User: The target is a tautomerase cis-CaaD-like domain-containing protein from Panagrolaimus sp. ES5.

Target sequence: MPFHRFYHSPGQFSKEDKQKLSEAITQLYIEAANLPAFYVVVQFIPIEENNFMVGSKSTNNFVRISIQHIARGFESYEQSKGFFKKYESILEPFIKDRGLDWEVEIEQIDRNLCHENGLSLPPSGSDAEKEWVRLNKAVPY

Starting nanobody, numbered sequentially along the chain: DVQLQESGGGLVQAGGSLRLSCAASGSVDSFDLMGWWRQAPGKEREFVARIKNDGSTLLADSVKGRFTISIDSAENTLALQMNRLKPEDTAVYYCFAKSVELYWGQGTQVTVSS

Folding the sequences together gives this model.
């Protein structure tokens, strides 16, 4: 389950920006891994300037992005570079092009420690996963 | 150290036009991008527009078709042409310029009366 948290200054992203970012991020995982769309969760967390410190200084010009990936994620160092390139090109019109600095980090978790509506995740590429893709929801298998 | 100064703000009737300028103490061509943010009283700041050093532009959806951003190399200024102004456009408009460092202007007030 890709989980993307954007820690940002209030007003940094409009309602439309959030929708466009969420759609682009979801499409990234559909194209890369054919995941069910509902696996992709994107949250935007506004942080007031006096609560957001970078290098001990308050800022309203920095976006901190935490990504949580389920299971293995990347098989090679080159694959992870490819992900960052694609991901940061999605960010570009919303962050870099607006004069903002950012940091992206990825944390991996064990897929055996993730449930959807009380169900264990189906194996990648299994018939059950294909059914979850088609239905866009978790169903018993 | 770069200094940015906005000008051209003021009071205008709804449907009217204003042109904002941002003068830089260094060459406008030395930045990777320049642009505008705005903030209304009691509101969060909002991205308006930016222009890159290759001339490409990006405008917020709320101002597309009404605002135009440009660089005037002869005057060494960034400009924001604002047409068909609405009361919702009332704000302090801040110029920014970015290369390695991010620089801000002091802001200019735009007030759109109905």
């Amino acid at each position: 389950m890709p989980f993307h948290r954007f820690y940002h200054s209030p007003g940094q992203f409009s309602k439309e920006d959030k929708q466009k970012l969420s759609e682009a991020i979801t499409q990234l995982y559909i194209e890369a891994a054919n995941l069910p769309a509902f696996y992709v969760v994107v949250q935007f967390i506004p942080i007031e300037e006096n609560n957001f410190m970078v290098g001990s200084k308050s800022t309203n010009n920095f976006v901190r992005i935490s990504i949580q990936h389920i299971a293995r994620g990347f098989e090679s160092y080159e694959q992870s570079k490819g992900f960052f390139k694609k991901y940061e090109s999605i960010l570009e019109p919303f962050i870099k092009d607006r004069g903002l600095d950012w940091e992206v980090e990825i944390e991996q978790i064990d897929r055996n420690l993730c449930h959807e509506n009380g169900l264990s995740l189906p194996p990648s590429g299994s018939d059950a996963e294909k059914e979850w893709v088609r239905l866009n929801k978790a169903v018993p298998y | 150290d770069v200094q940015l100064q906005e000008s051209g703000g003021g009071l205008v009737q709804a449907g009217g036009s204003l042109r904002l300028s941002c003068a830089a103490s260094g060459s406008v061509d030395s930045f990777d991008l320049m642009g505008w943010w705005r903030q209304a009283p009691g509101k969060e700041r909002e991205f308006v527009a930016r222009i890159k050093n290759d001339g490409s532009t990006l405008l917020a959806d709320s101002v597309k078709g009404r605002f135009t951003i440009s660089i005037d190399s002869a005057e060494n200024t960034l400009a924001l042409q604002m047409n068909r102004l609405k009361p919702e456009d009332t704000a302090v408009y801040y110029c920014f310029a970015k290369s390695v460092e991010l620089y801000w202007g002091q802001g200019t007030q735009v007030t759109v009366s109905s």

Expert: All structures and binding effects here are predictions from modelled interfaces, not measurements.

User: What does Leu102 to Gly in the nanobody's CDR3 do?

Expert: It is expected to reduce affinity sharply. Leu102 rests against the target's Asn61, and glycine has no side chain to do so. The mutant has no reliable binding pose, so the starting design remains the parent sequence.

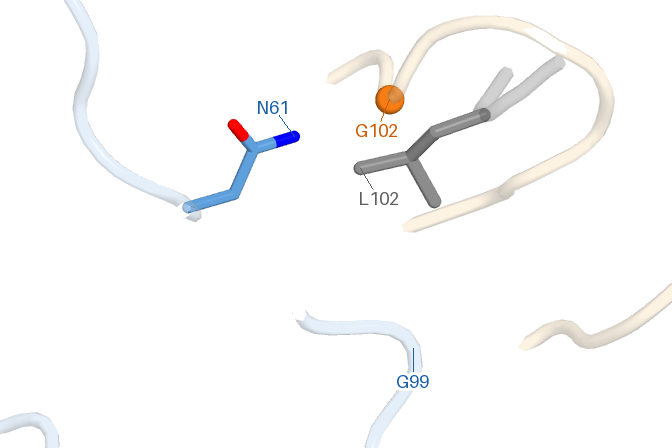
Leu102 to Gly near the target's Asn61 and Gly99, with the old side chain gray, the new residue orange and target residues blue. The close-ups each come from a single predicted structure, whose polar contacts are dashed; the discussion ignores those that don't recur across predictions.

User: What about Leu58 to Arg in CDR2?

Expert: This mutation is expected to enhance affinity. Arginine keeps leucine's contact with the target's Pro93 and adds a salt bridge to its Asp97. That charge pairing probably outweighs the loss of contact between binder Trp37 and target Gln12. Arg58 joins the parent sequence.

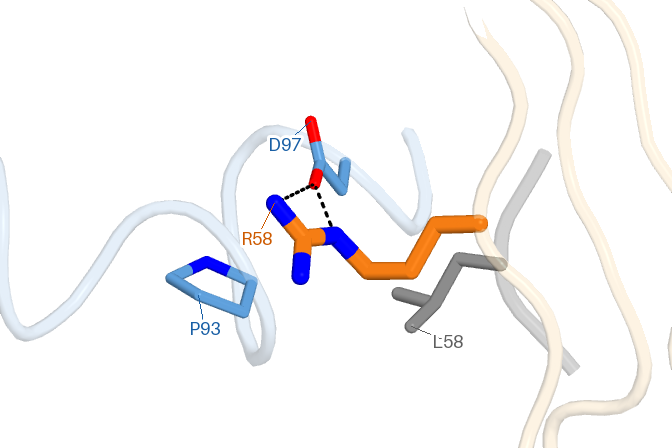
Leu58 to Arg beside the target's Pro93 and Asp97.

User: And Asp32 to Tyr in CDR1, with Lys98 to Trp and Leu102 to Gly in CDR3?

Expert: Together they are expected to reduce affinity greatly. Asp32 has no steady partner, but the binder's Lys98 hydrogen-bonds to the target's Gly99 backbone and forms a salt bridge with its Asp101. Lysine's charge and leucine's packing disappear together, and no dependable pose emerges. The parent sequence stays.

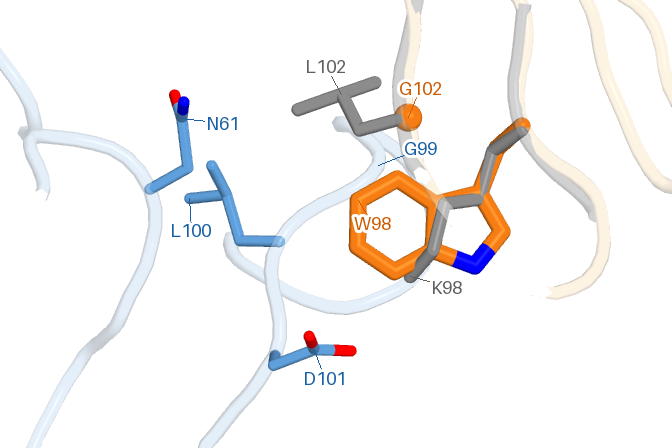
Lys98 to Trp and Leu102 to Gly, overlaid on the parent's pose, near the target's Asn61 and Gly99 to Asp101.

User: How about Ser56 to Thr and Arg58 to Leu in CDR2, plus Leu102 to Lys?

Expert: Expect much reduced affinity. Ser56 makes no lasting contact, but the other mutations remove the Arg58 salt bridge and put a charge where leucine meets the target's Asn61. The pose is uncertain, and no single mutation can be blamed.

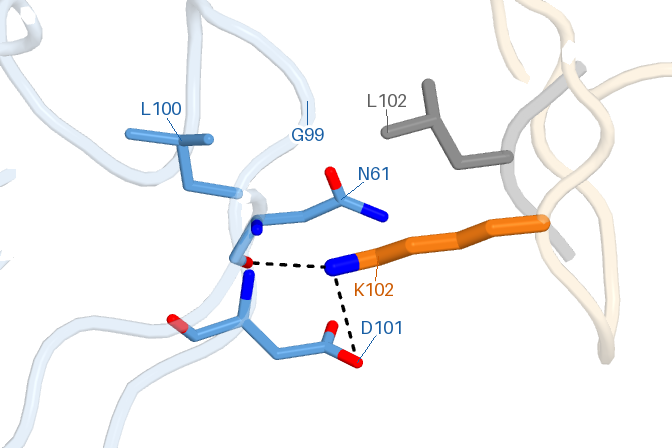
Leu102 to Lys near the target's Asn61 and Gly99 to Asp101.

User: What if Asn53 to Ser in CDR2 accompanies Arg58 to Leu and Leu102 to Arg?

Expert: This mutant is also expected to reduce affinity substantially. Asn53 has no stable target contact to lose. Arginine at 102 could in principle pair with the target's Asp101, but no trustworthy pose supports that, and the Arg58 salt bridge is gone.

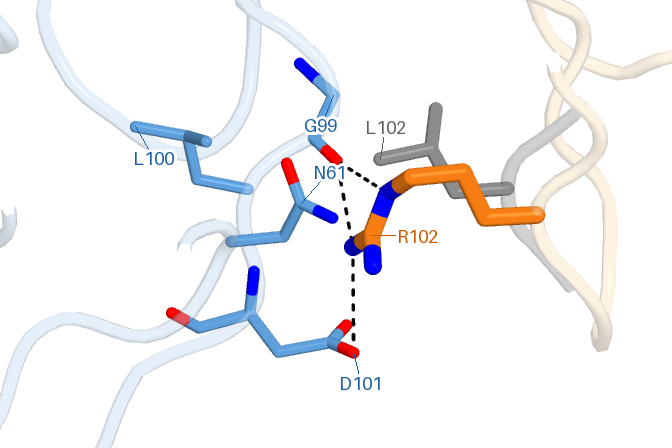
Leu102 to Arg near the target's Asn61 and Gly99 to Asp101.

User: And Arg50 to Phe in CDR2, with Arg58 to Asn and Leu102 to Tyr?

Expert: The combination is expected to reduce affinity severely. Both arginines form salt bridges with the target's Asp97, which neither neutral replacement can do, and tyrosine adds bulk by the target's Asn61. Without a credible pose, these effects cannot be separated.

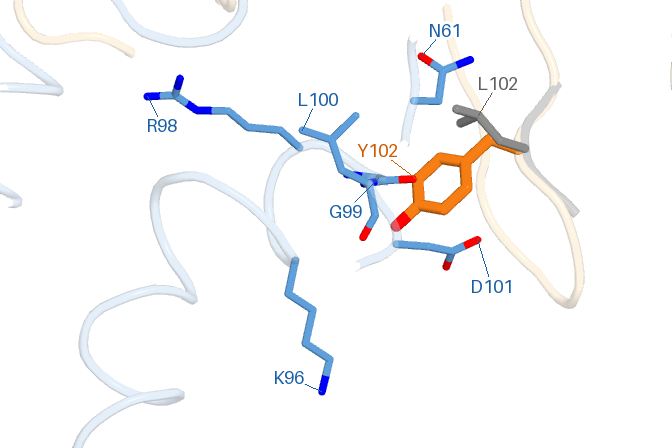
Leu102 to Tyr, overlaid on the parent's pose, near the target's Asn61, Lys96 and Arg98 to Asp101.

User: What does Asp32 to Tyr do alone?

Expert: It is expected to leave affinity about the same. Neither side chain engages the target steadily. Binder Leu33, Trp37 and Arg45 gain contact with target Asp97, Gln12 and Gly11, respectively, without a clear benefit. The parent sequence keeps Asp32.

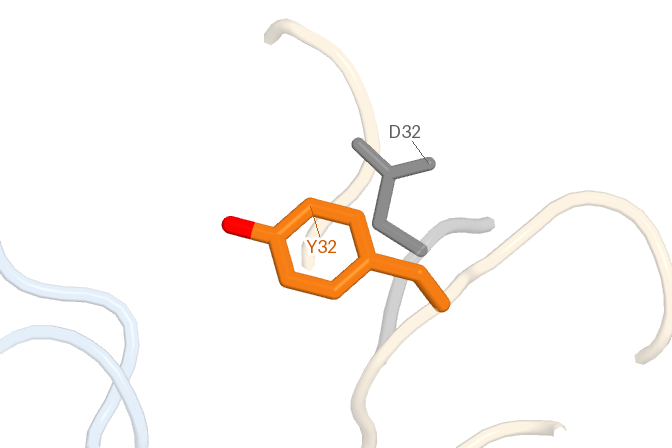
Asp32 to Tyr, with no target residue close enough to draw.

User: What about Asp54 to Ser, Ser56 to Asp and Arg58 to Leu, all in CDR2?

Expert: These are expected to reduce affinity. Positions 54 and 56 have no consistent partner before or after. Leu58 still touches the target's Pro93 but cannot pair with its Asp97. That loss is the likeliest cause, mirroring the earlier gain from arginine.

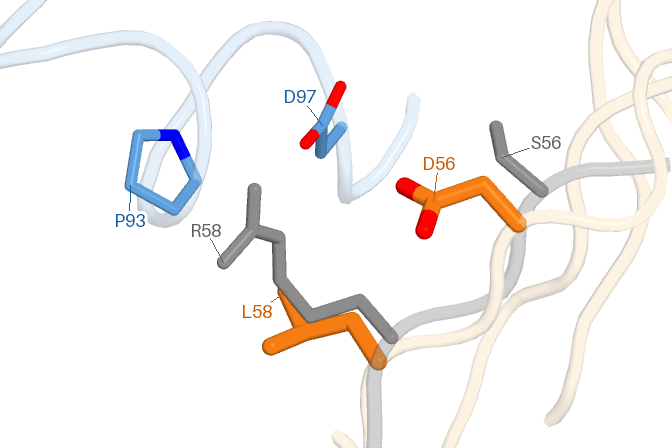
Arg58 to Leu and Ser56 to Asp, with the target's Pro93 and Asp97.

User: And Glu101 to Ser in CDR3?

Expert: It is expected to reduce affinity markedly. The binder's Glu101 has no steady target contact, yet the mutant lacks a reliable pose. The contacts do not explain this result.

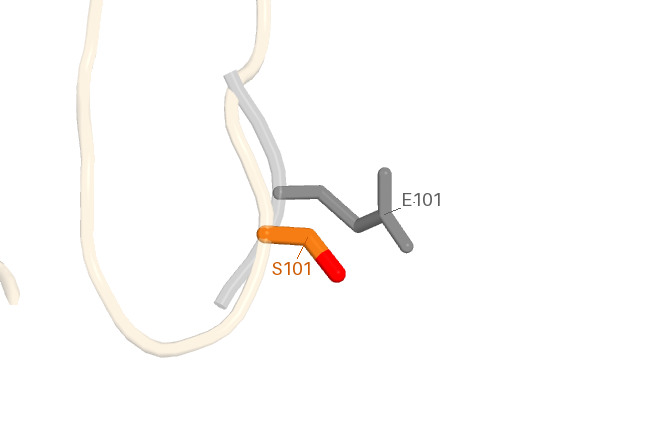
Glu101 to Ser, with no target residue near enough to show.

User: How do Ser56 to Asp, Arg58 to Leu and Leu102 to Lys fare?

Expert: They are expected to reduce affinity by a wide margin. The salt bridge from 58 to target Asp97 and leucine's contact with target Asn61 are given up, and the pose is unresolved. The previous mutant with Asp56 and Leu58 keeps a pose, which casts suspicion on Lys102. The parent sequence still differs from the start only by Arg58.

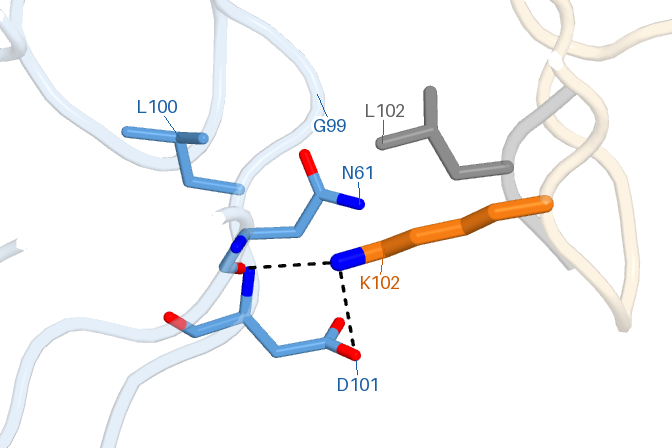
Leu102 to Lys beside the target's Asn61 and Gly99 to Asp101.

User: What does Leu33 to Val in CDR1 do?

Expert: Valine is expected to enhance affinity. In this parent, Leu33 only grazes the target's Lys96, Asp97 and Gly99, whereas the shorter valine settles against Asp97. Binder Asp32 gains a salt bridge to target Lys96, and binder Trp37 a hydrogen bond to the target's Arg98 backbone.

In exchange, binder Arg58 loses its contacts with target Pro93 and Asp97, and binder Asp61 its salt bridge to target Lys20. The smaller side chain may let CDR1 sit closer. Val33 enters the parent sequence.

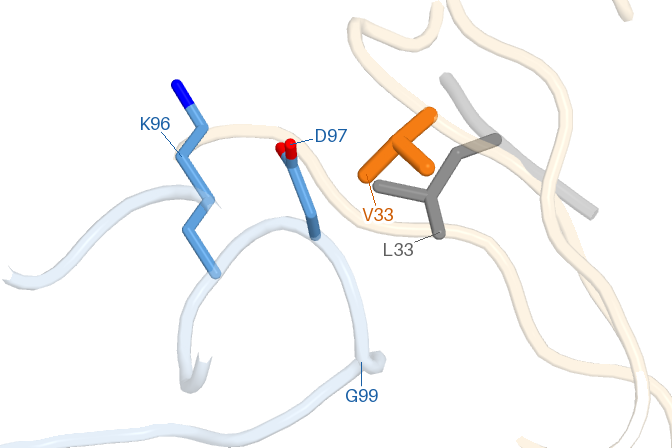
Leu33 to Val near the target's Lys96, Asp97 and Gly99.

User: What about Lys98 to Trp alone on this parent?

Expert: It is expected to reduce affinity heavily. Lysine lies against the target's Lys96 and Gly99 and pairs with its Asp101. Tryptophan drops that charge and adds a rigid ring that may not fit the loop as it stands. No convincing pose results.

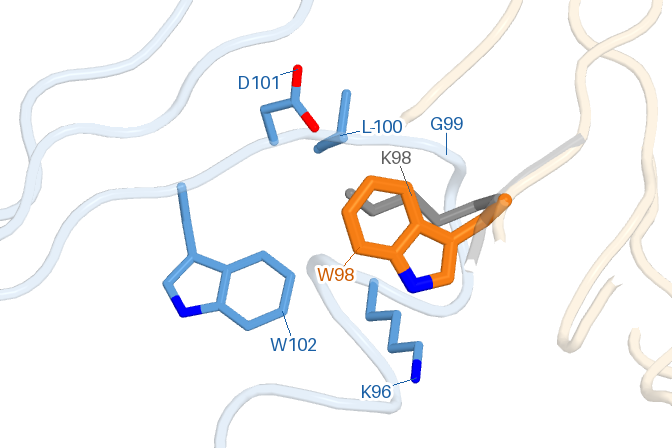
Lys98 to Trp, overlaid on the parent's pose, near the target's Lys96 and Gly99 to Trp102.

User: And Leu102 to Gly, now with Val33 present?

Expert: Again it is expected to reduce affinity sharply. Leucine now touches the target's Asn61, Gly99, Leu100 and Asp101. Glycine gives up that side-chain packing and probably loosens the loop, and the pose is uncertain.

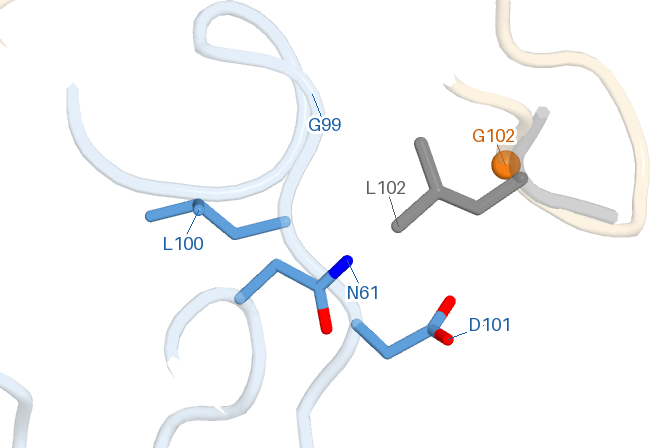
Leu102 to Gly, overlaid on the parent's pose, near the target's Asn61 and Gly99 to Asp101.

User: What does Leu102 to Asn do?

Expert: Asparagine is expected to reduce affinity greatly, with no dependable pose. It is close to leucine in size but polar, suggesting that this version of CDR3 needs nonpolar packing against the same target patch.

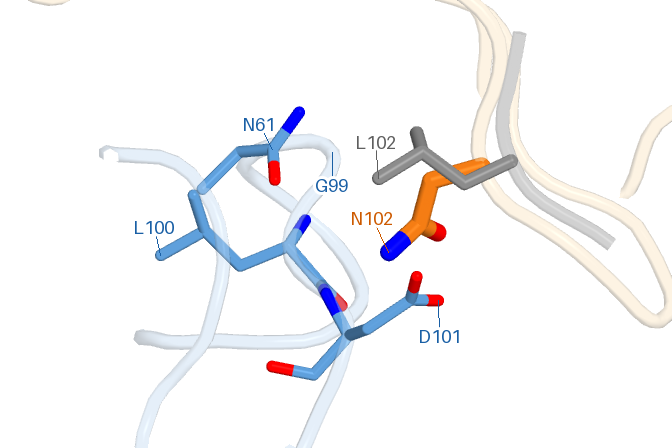
Leu102 to Asn, overlaid on the parent's pose, beside the target's Asn61 and Gly99 to Asp101.

User: How about Phe96 to Met at the base of CDR3?

Expert: Expect it to reduce affinity substantially. The ring lies against the target's Arg98 and Gly99, while methionine only brushes Arg98, and the binder shifts. Its Arg58 regains the salt bridge to target Asp97, but Asp32 leaves target Lys96, and Val33 moves from target Asp97 to Gly99. A flat aromatic face probably supports the arginine better than a flexible chain does.

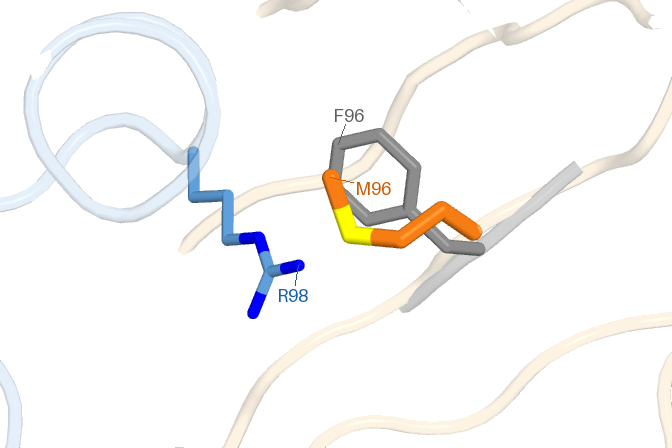
Phe96 to Met beside the target's Arg98, with the parent overlaid on the mutant's pose.

User: And Asp32 to Phe?

Expert: This is expected to reduce affinity strongly. Phenylalanine cannot keep the salt bridge to the target's Lys96, and no reliable pose is found. Tyrosine is tolerated in the earlier parent, where that bridge is absent, so the charge seems to matter once Val33 is present. The parent sequence is unchanged.

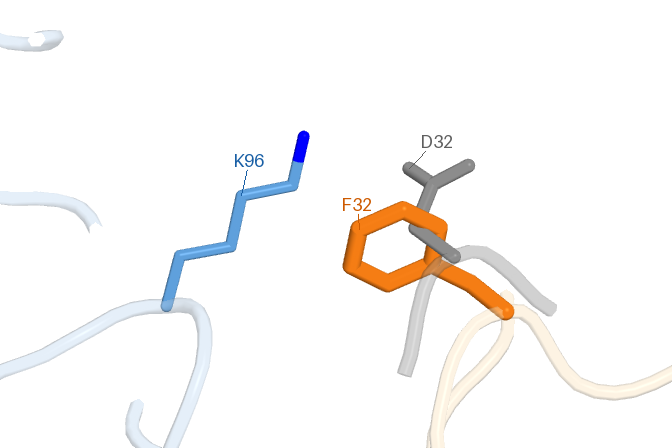
Asp32 to Phe beside the target's Lys96.

User: What about Lys98 to Trp, Glu101 to Ser and Leu102 to Gly together?

Expert: The trio is expected to enhance affinity. Trp98 keeps lysine's contacts with the target's Lys96 and Gly99, reaches its Trp102, and trades the salt bridge for hydrogen bonds to its Asp101 and Leu100 backbone. Gly102 replaces leucine's packing with a backbone hydrogen bond to target Asp101, which Ser101 only skims. Binder Trp37, Phe96 and Trp104 gain contact with target Gln12, Asp97 and Gly99, respectively.

Each mutation alone is strongly unfavorable, though Ser101 appears singly only in an earlier parent. Perhaps the smaller residues let the loop rearrange around tryptophan. All three are carried forward.

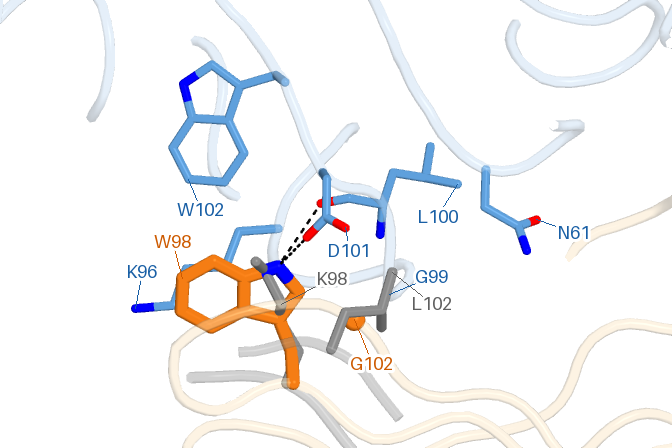
Lys98 to Trp and Leu102 to Gly near the target's Asn61, Lys96 and Gly99 to Trp102.

User: Which design is best overall?

Expert: That mutant, carrying Val33, Arg58, Trp98, Ser101 and Gly102. It has a well-defined modelled interface and is expected to enhance affinity greatly over the start.

Final sequence: DVQLQESGGGLVQAGGSLRLSCAASGSVDSFDVMGWWRQAPGKEREFVARIKNDGSTRLADSVKGRFTISIDSAENTLALQMNRLKPEDTAVYYCFAWSVSGYWGQGTQVTVSS

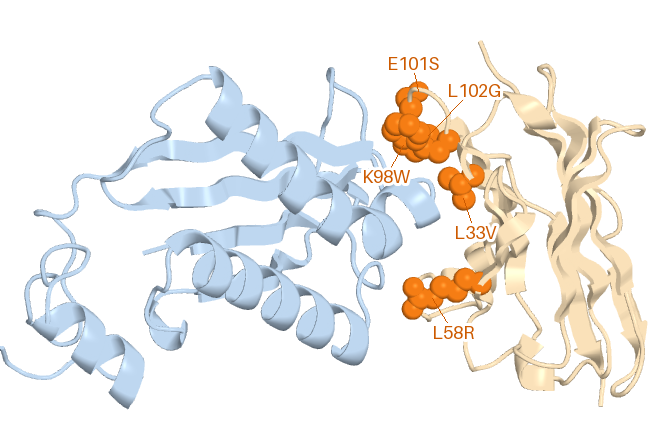
The final complex, with the target pale blue, the binder pale orange and side chains that differ from the start as orange spheres.

User: What does this target want from a binder?

Expert: The predictions favor a binder that grips the target from Lys96 to Trp102. The target's Lys96 suits an acidic residue at binder position 32, next to a compact Val33. Its Asp97 suits positive partners, Arg50 and Lys52, with Lys52 also reaching target Glu92. Its Arg98 suits aromatic faces from Trp37, Phe47 and Phe96.

In the framework, Glu44 and Arg45 hydrogen-bond to the target's Gly11 and Asn60 backbones, respectively, and Trp104 covers its Asn61, Gly99 and Leu100. Arg58 helps when introduced but ends up near the like charges of target Lys20 and Arg98, so its final value is uncertain.

In CDR3, the predictions favor Trp98, Ser101 and Gly102 as a set, with hydrogen bonds to the target's Leu100 backbone and Asp101. They disfavor making those mutations singly, replacing Leu102 while Lys98 and Glu101 remain, losing the ring at 96, or removing Asp32's charge once it pairs with the target's Lys96.